# Side-chain swaps in a minibinder against a DUF6036 protein

The target, a DUF6036 domain-containing protein from Marinobacter: MTEIYRDTPMAKAIFEMFDNLADFLEDRGAKPGSCKAYIFGGCALHLHTNARGSSDLDIELEAMERISPNELVLALDEVFFDDPETGPSSIVFDPNFTPTLAPLHEDYQEDAIWLNRNEEDSPIWVYLVQKVDLAVSKLGRYGDQDIDDIHTLFDHGLSIEEFKYRAEEARKYFPGNLNRLTGNITHVIKTYTK

The starting design, an 87-residue minibinder: GNYLGYLRVRFVRDLDDEDAGPDLIFDFENPDGEIERSTLSNEEVDASDPEGAIAALEDRLDELRDEISDDQAAEVLRELKLFLEAQ

The predicted pose of the binder on its target:
Amino acid sequence: MTEIYRDTPMAKAIFEMFDNLADFLEDRGAKPGSCKAYIFGGCALHLHTNARGSSDLDIELEAMERISPNELVLALDEVFFDDPETGPSSIVFDPNFTPTLAPLHEDYQEDAIWLNRNEEDSPIWVYLVQKVDLAVSKLGRYGDQDIDDIHTLFDHGLSIEEFKYRAEEARKYFPGNLNRLTGNITHVIKTYTK
Amino acid sequence: GNYLGYLRVRFVRDLDDEDAGPDLIFDFENPDGEIERSTLSNEEVDASDPEGAIAALEDRLDELRDEISDDQAAEVLRELKLFLEAQ
């Protein structure tokens, strides 16, 4: 069982954003589960590890009903919260985020954790990508923050063996520099293998 | 990304030919509610010829004009442009 931080001020703000989207979808008569969201980035890191920071909601949306870009931005309006470590904070929807350019295993959606399983009547089903898929997704950019985030995920139980498998498979779906991706994979393996 | 109807865009490589670029694959819901798939080969969406890649996708989107929505088509084009810029 993966431990997920659901009761932090940041987690509650994340769920409030999705509650607002759910209200919008309900007002349009959306059926249960007609929209699915997959959480990436700093919000995913927080839900897995209780890490503080990140103000962006990075999500992939998959939905059977059309929502205009303007309506989506309004439905996912900024949510404010008080972080116990950093004080006044907020979460802002990033309408430009896309996982298409990140390295990801082909089953990252199917293996994602259904966060609001107890609300199956909701028009929006909210998923959290697995720790391993989150870590692999950061190999595309692999900047200082991404390296720190991967370290945090390993501190919270990310398996090096699962990482190796998923990262190798993700090469197939990475449109960027494959040699650089392979180098980044190698760097993580060397760092977290004895 | 933005919700624009069902749409999934992927760039897919042949790992047996790592020097080749990825194919562009997109799955979209048509007006009948069916999921359709379109593929542009790595020769069609070649990052060394970004203007040609865009033209090839625009031609394909025009062929699909009765099946793909304007919003879906704009998003596929946006994803291709992001891919080309990242190369």

The target site centres on loop residues Thr98, Thr100, Leu101 and Pro175. One flank is a charged helix bearing Glu168, Glu169, Arg171 and Lys172; the other runs from Glu62 to Pro69. The binder meets the centre with its first strand and second helix, while a loop reaches the charged flank.

All structures, and all verdicts on whether a swap strengthens, weakens or preserves binding, are computed rather than measured. Each variant is made from, and compared with, the baseline, the best design so far.

1. Y3V, R8W and V12W alter the binder's opening loop and first strand. Tyr3 grazes target Ala63 to Glu65, Arg8 brushes target Tyr108, and Val12 rests against target Lys172 and Tyr173. The variant ranks far lower. Trp12 keeps the same partners and Trp8 hydrogen-bonds to Tyr108, so the contacts leave the drop unexplained.

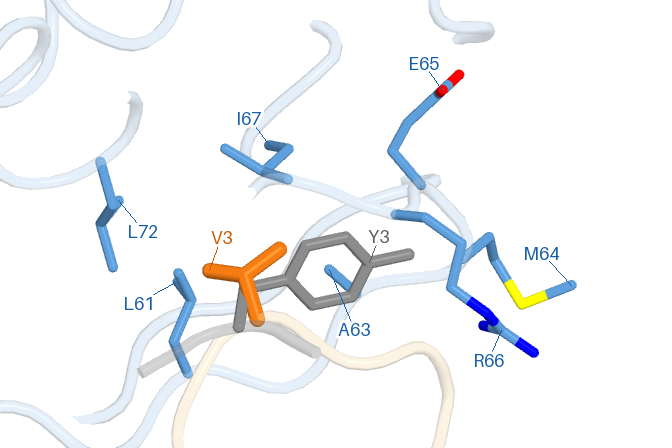
Y3V, with the old side chain gray, the new one orange, and target residues including Ala63, Met64 and Glu65 blue. These views use one predicted model apiece and draw its polar contacts as dashes; a bond that most other predictions lack is treated as absent in the text.

2. G1W, L15E and Q87Y all fall in loops. Leu15 lies against target Arg171 and Lys172, while the two chain ends make only glancing contact. This variant is expected to be a much weaker binder. It has no reliably modelled position on the target, so the responsible swap is unclear.

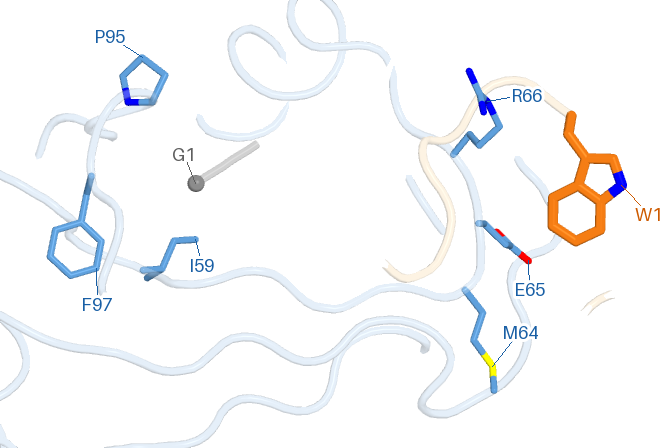
G1W, overlaid on the baseline pose, near target Met64, Arg66 and Pro95.

3. F11L and D71E change a strand residue lying on target Thr100 and Pro175, and a helix residue salt-bridged to target Arg66. The pair is predicted to be strongly deleterious, and the binding pose becomes uncertain. Leucine may be a poor substitute for a flat ring against proline, though neither swap is tested alone.

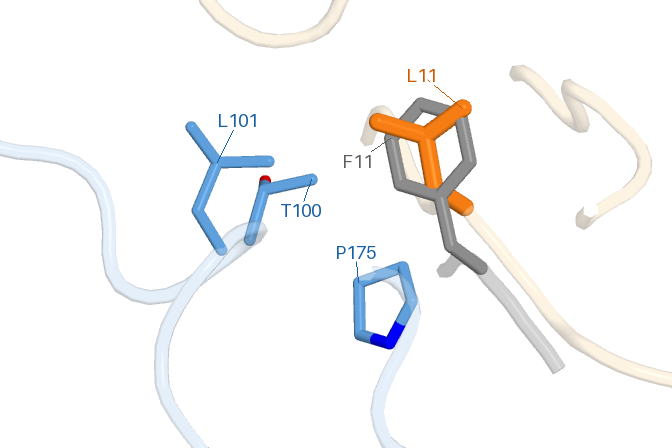
F11L beside target Thr100, Leu101 and Pro175.

4. G5A, F11N and L15D replace a loop glycine skimming target Ala63, the ring on target Pro175, and the leucine along target Arg171 and Lys172. By the score, the result is far inferior. No dependable pose emerges, plausibly because polar groups are costly to bury where nonpolar ones sit in the baseline.

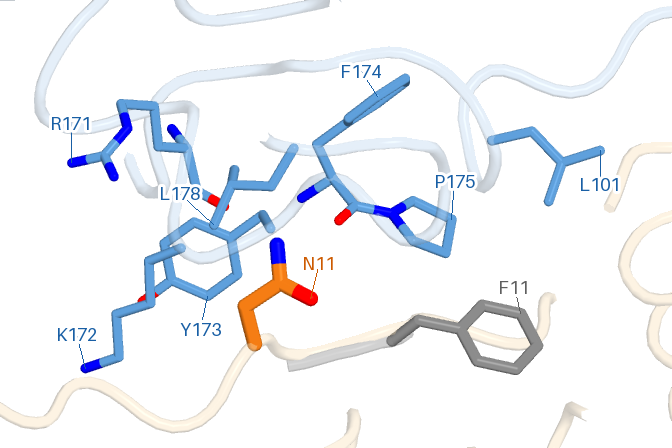
F11N, overlaid on the baseline pose, near target Leu101, Phe174 and Pro175.

5. L4D, F11D and L82K put charges at hydrophobic positions. Leu4 has no lasting partner, Phe11 covers target Thr100 and Pro175, and Leu82, in the second helix, meets target Thr98. The variant ranks far below the baseline and cannot be placed with confidence. The uncharged centre probably offers little compensation for stripping water from a charge.

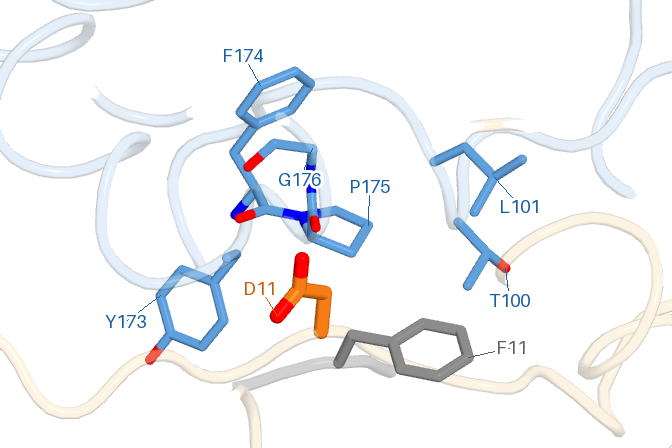
F11D, overlaid on the baseline pose, among target Thr100, Leu101 and Pro175.

6. F11D, E29S and D71E affect the central ring, a second-strand glutamate grazing target Met64, and the aspartate paired with target Arg66. Much weaker binding is expected, and the pose is again unresolved. Loss of binder Phe11 is the common thread since variant 3, suggesting that it anchors the interface.

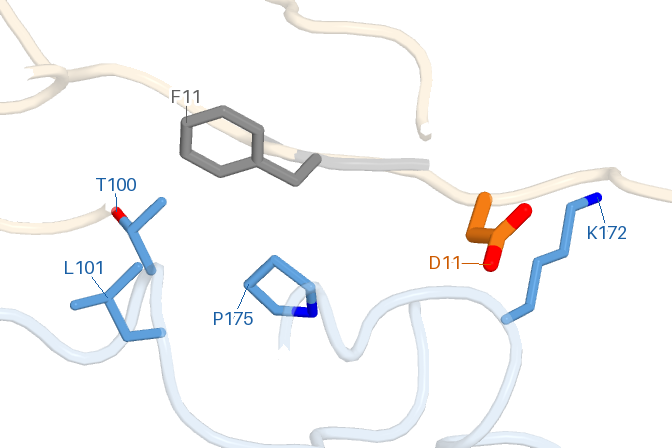
F11D, overlaid on the baseline pose, near target Thr100, Lys172 and Pro175.

7. N2Y, R8W and E79N come next. Asn2 has no regular partner, Arg8 brushes target Tyr108, and Glu79, in the second helix, hydrogen-bonds to target Thr98. The set is predicted to be neutral and is not kept. Tyr2 reaches target Pro69 and Asn79 bonds to Thr98 and Thr100, perhaps offsetting lost packing between binder Asp71 and target Arg66. R8W appears tolerable here, making it a less likely culprit in variant 1.

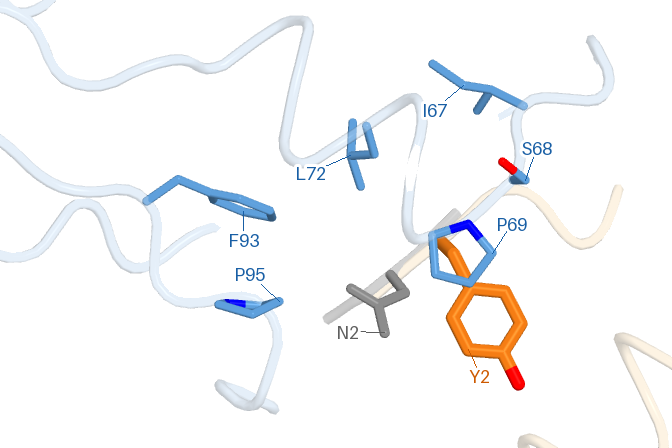
N2Y near target Ser68, Pro69 and Leu72.

8. G1M and Q87T change the chain ends, where Gly1 skims target Glu60 and Leu61, and Gln87 skims target Pro175. The variant ranks about level, so the baseline stays. Both new residues remain peripheral, which may explain the indifference, and binder Leu4 replaces Asp71 in packing against target Arg66.

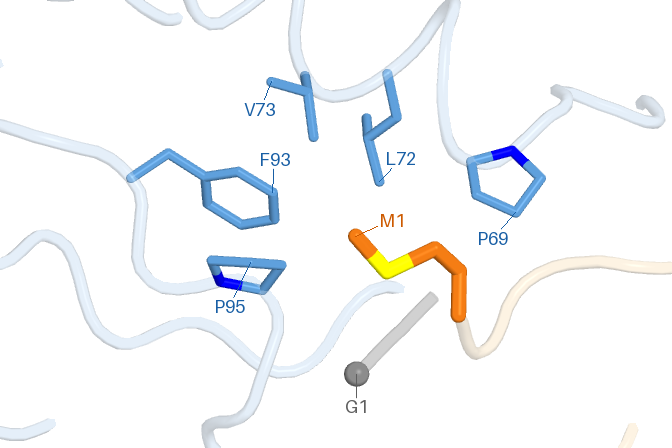
G1M, with the old binder overlaid on the new pose, near target Phe93 and Pro95.

9. Y6W and R8Y enlarge the loop ring resting on target Glu62 and replace the arginine lightly touching target Glu106, Tyr108 and Gln109. The pair is far inferior by the score. Trp6 stays against Glu62 and even adds a hydrogen bond, while Tyr8 makes only faint contact. These contacts do not account for the loss.

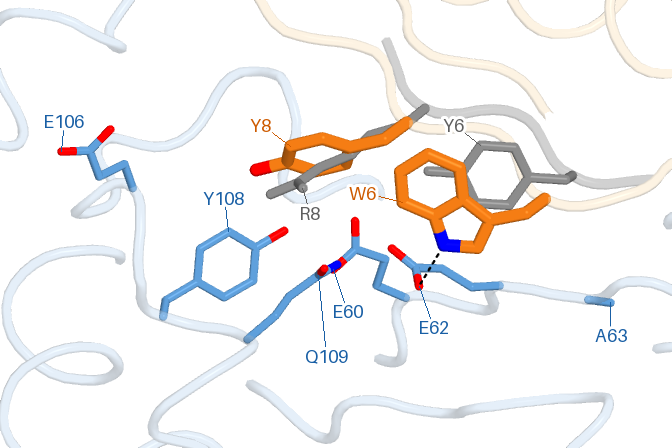
R8Y and Y6W near target Glu62, Tyr108 and Gln109.

10. D71A and F83Y both sit in the second helix, where Asp71 pairs with target Arg66 and Phe83 leans on target Pro175. The variant ranks higher and becomes the baseline. Tyr83 spans target Leu101 and Pro175, Ala71 has no steady partner, and binder Arg78 bonds to the backbone of target Pro95. The salt bridge seems dispensable, and fuller coverage of the centre may help, but the two effects cannot be separated.

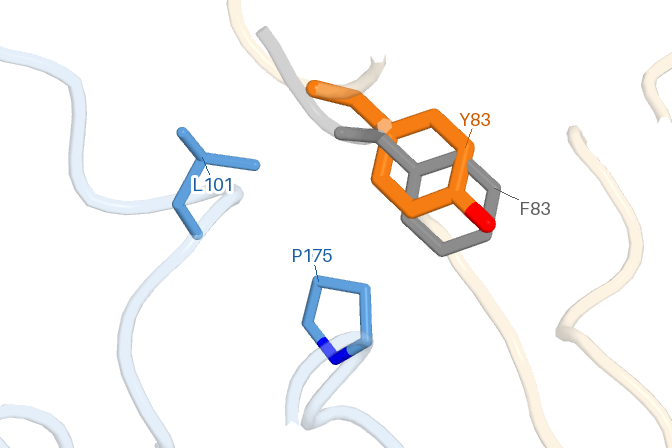
F83Y beside target Leu101 and Pro175.

11. G5P and E18L are loop swaps. Gly5 grazes target Ala63 and Met64, while Glu18 forms a salt bridge with target Arg171 and lies against Leu178. They are predicted to be deleterious. Pro5 gains contact with target Glu65, but Leu18 only skims its neighbours. Losing the charge pair is a likely cost, although proline could also constrain the backbone unfavorably.

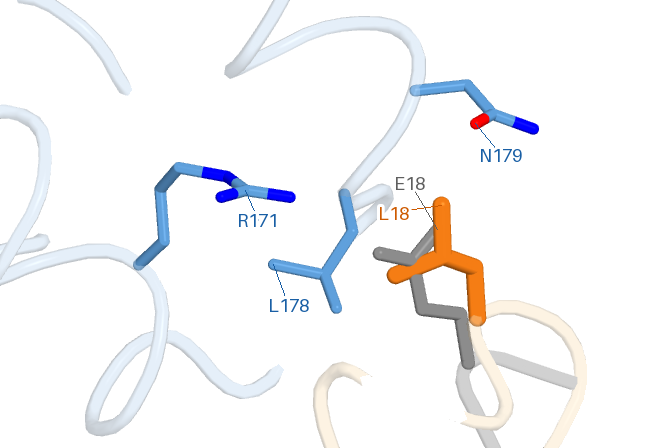
E18L near target Arg171, Leu178 and Asn179.

12. L82H and Y83I alter helix neighbours, with Leu82 on target Thr98 and Tyr83 on target Leu101 and Pro175. The variant ranks lower. The binder shifts: His82 moves to Leu101, Ile83 keeps the old partners, and binder Arg10 leaves target Tyr173. New contacts around target Pro69 apparently fail to make up for the altered central fit.

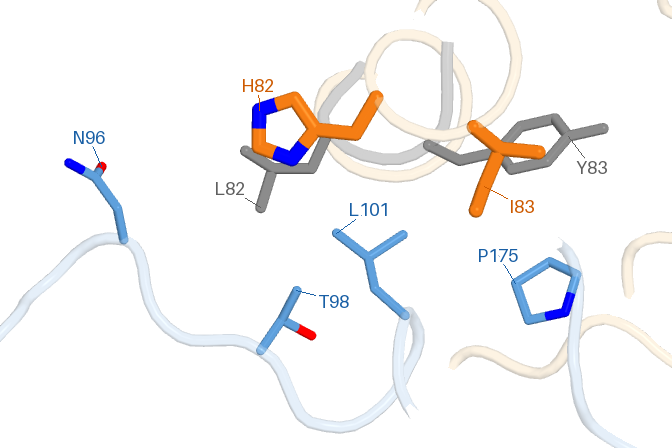
Y83I and L82H near target Thr98, Leu101 and Pro175.

13. L4W, V9H and F11I span the opening loop and first strand. Leu4 now meets target Glu65, Val9 brushes target Thr100, and Phe11 covers Thr100, Leu101 and Pro175. A far weaker binder is expected, with no trustworthy pose. As with leucine earlier, hydrophobicity alone may not suffice at position 11, though the other swaps could contribute.

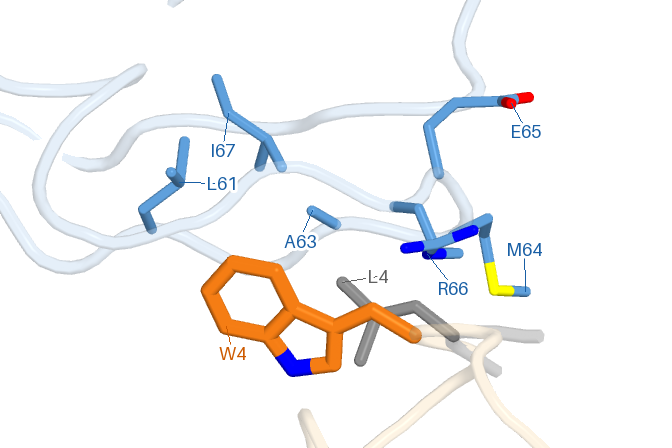
L4W near target Met64, Glu65 and Ile67.

14. R13K and R78I replace arginines that hydrogen-bond to the target backbone, Arg13 at Phe174, Pro175 and Gly176, and Arg78 at Pro95. The variant ranks far lower. Lys13 keeps its main-chain bond to target Lys172 and still reaches Gly176, but loses the bonds to Phe174 and Pro175; Ile78 finds no stable partner. Lysine's amine probably cannot reproduce the reach of arginine's forked guanidinium group, though either swap may matter.

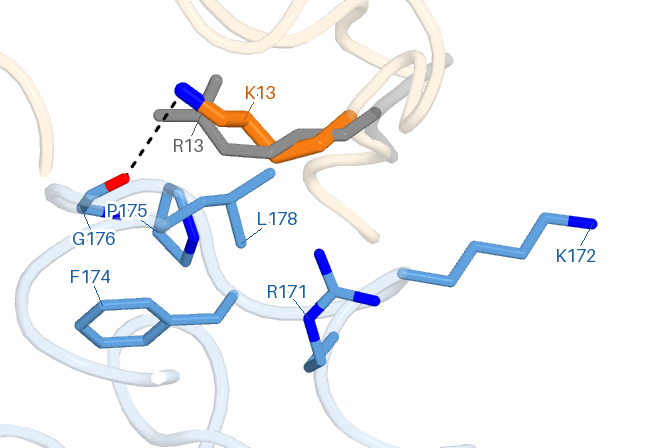
R13K among target Lys172, Phe174, Pro175 and Gly176.

15. F11V, E18K and Y83W change both rings lying on target Leu101 and Pro175, and reverse the charge paired with target Arg171. The combination is predicted to be severely deleterious, and its placement is uncertain. A gap left by valine, repulsion from Arg171 and crowding by tryptophan are all plausible causes.

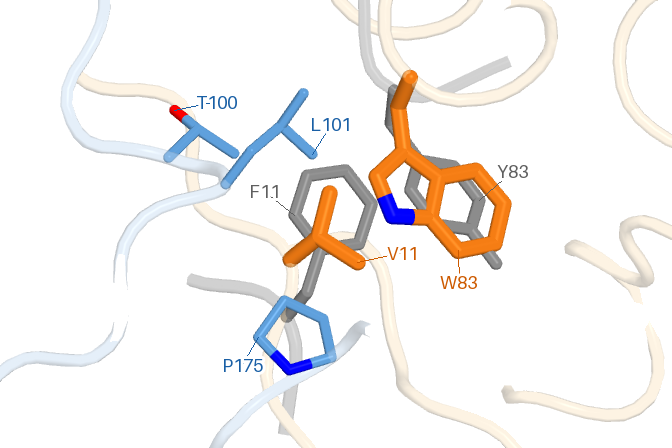
F11V and Y83W beside target Thr100, Leu101 and Pro175.

16. E79I and A86M replace a helix glutamate hydrogen-bonded to target Thr98 and Thr100, and a tail alanine just reaching target Leu101. The variant is superior by the score, and both swaps carry forward. Ile79 sits against Thr100, and Met86 extends over target Phe174, Pro175 and Gly176. Elsewhere, binder Leu4 and Tyr6 gain main-chain bonds to target Ile67 and Ala63, respectively. The gain may reflect more buried nonpolar surface and a better-seated opening loop.

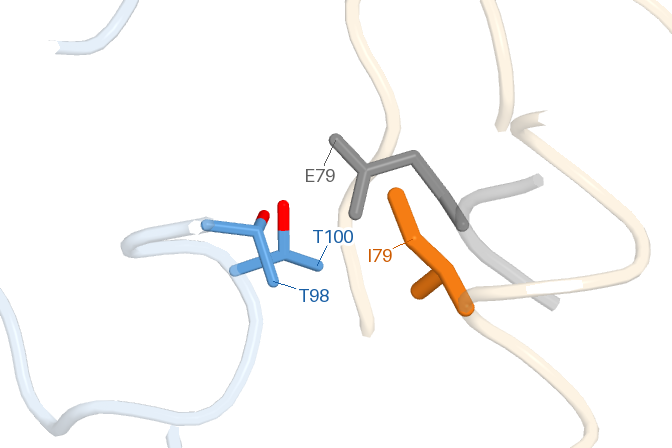
E79I beside target Thr98 and Thr100.

17. N2H and R8N involve light contacts, Asn2 with target Ser68 and Pro69, and Arg8 with a target patch including Glu62 and Gln109. The ranking is essentially unchanged, and the baseline stands. Both replacements remain marginal, suggesting that these positions contribute little, while binder Ala71 loses a contact with Pro69.

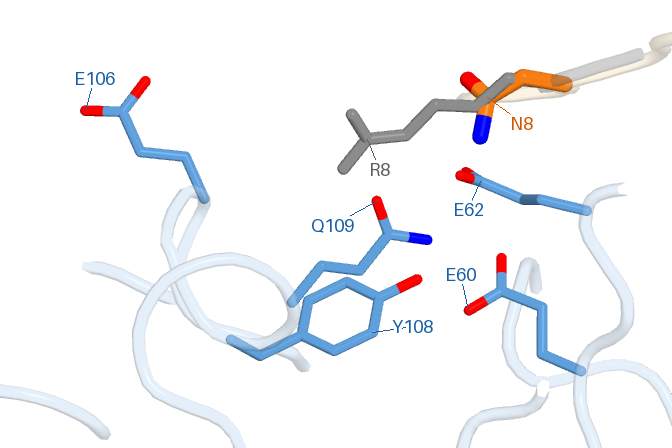
R8N near target Glu60, Glu62 and Gln109.

18. L15R, E29M and Q87E are widely spaced. Leu15 lies along target Arg171 and Lys172, Glu29 grazes target Met64, and Gln87 bonds to the backbone of target Pro175. The variant is expected to be a stronger binder and becomes the baseline. Arg15 forms salt bridges with target Glu168 and Glu169 while staying against Lys172. Met29 settles onto target Met64 and Arg66, the backbone of binder Asn30 and Pro31 bonds to Arg66, and Glu87 disengages. Charge pairing on one flank and packing on the other may both contribute.

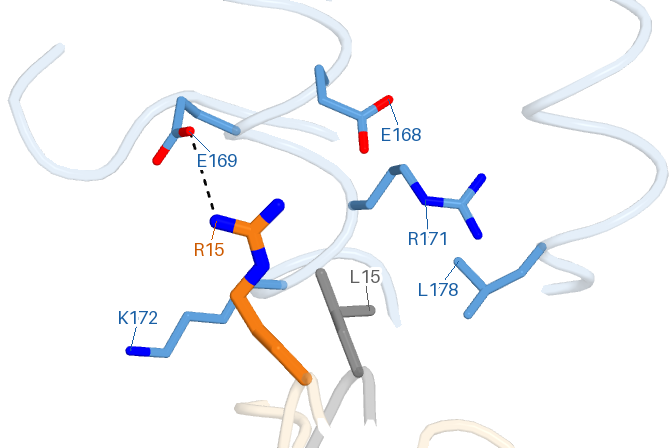
L15R near target Glu168, Glu169 and Lys172.

Variant 18 is the best overall and ranks far higher than the start. It carries L15R, E29M, D71A, E79I, F83Y, A86M and Q87E, and its interface is predicted with confidence.

Its sequence: GNYLGYLRVRFVRDRDDEDAGPDLIFDFMNPDGEIERSTLSNEEVDASDPEGAIAALEDRLDELRDEISDAQAAEVLRILKLYLEME

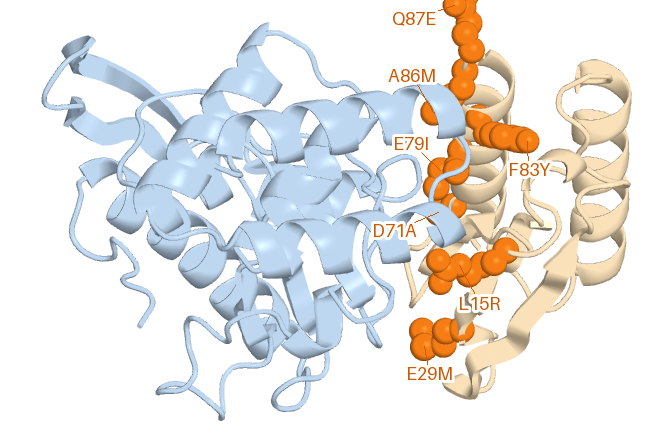
The final complex, with the target pale blue, the binder pale orange, and side chains that differ from the start as orange spheres.

The predictions favor a binder that covers target Thr100, Leu101 and the Pro175 loop with nonpolar surface: phenylalanine at binder position 11, supported by Ile79, Leu82, Tyr83 and Met86. Toward the charged flank, they favor binder Arg13 for bonding to the target backbone, Arg15 facing target Glu168 and Glu169, and Glu18 facing target Arg171. On the other flank, they favor main-chain pairing by the opening loop and a flexible hydrophobic residue at binder position 29, against target Met64. Position 71 can be small, and the chain ends seem to contribute little.

The predictions disfavor aliphatic or polar replacements for binder Phe11, lysine at 13, acids at 15 and loss of the acid at 18. Every variant combines swaps, so each of these preferences is an inference.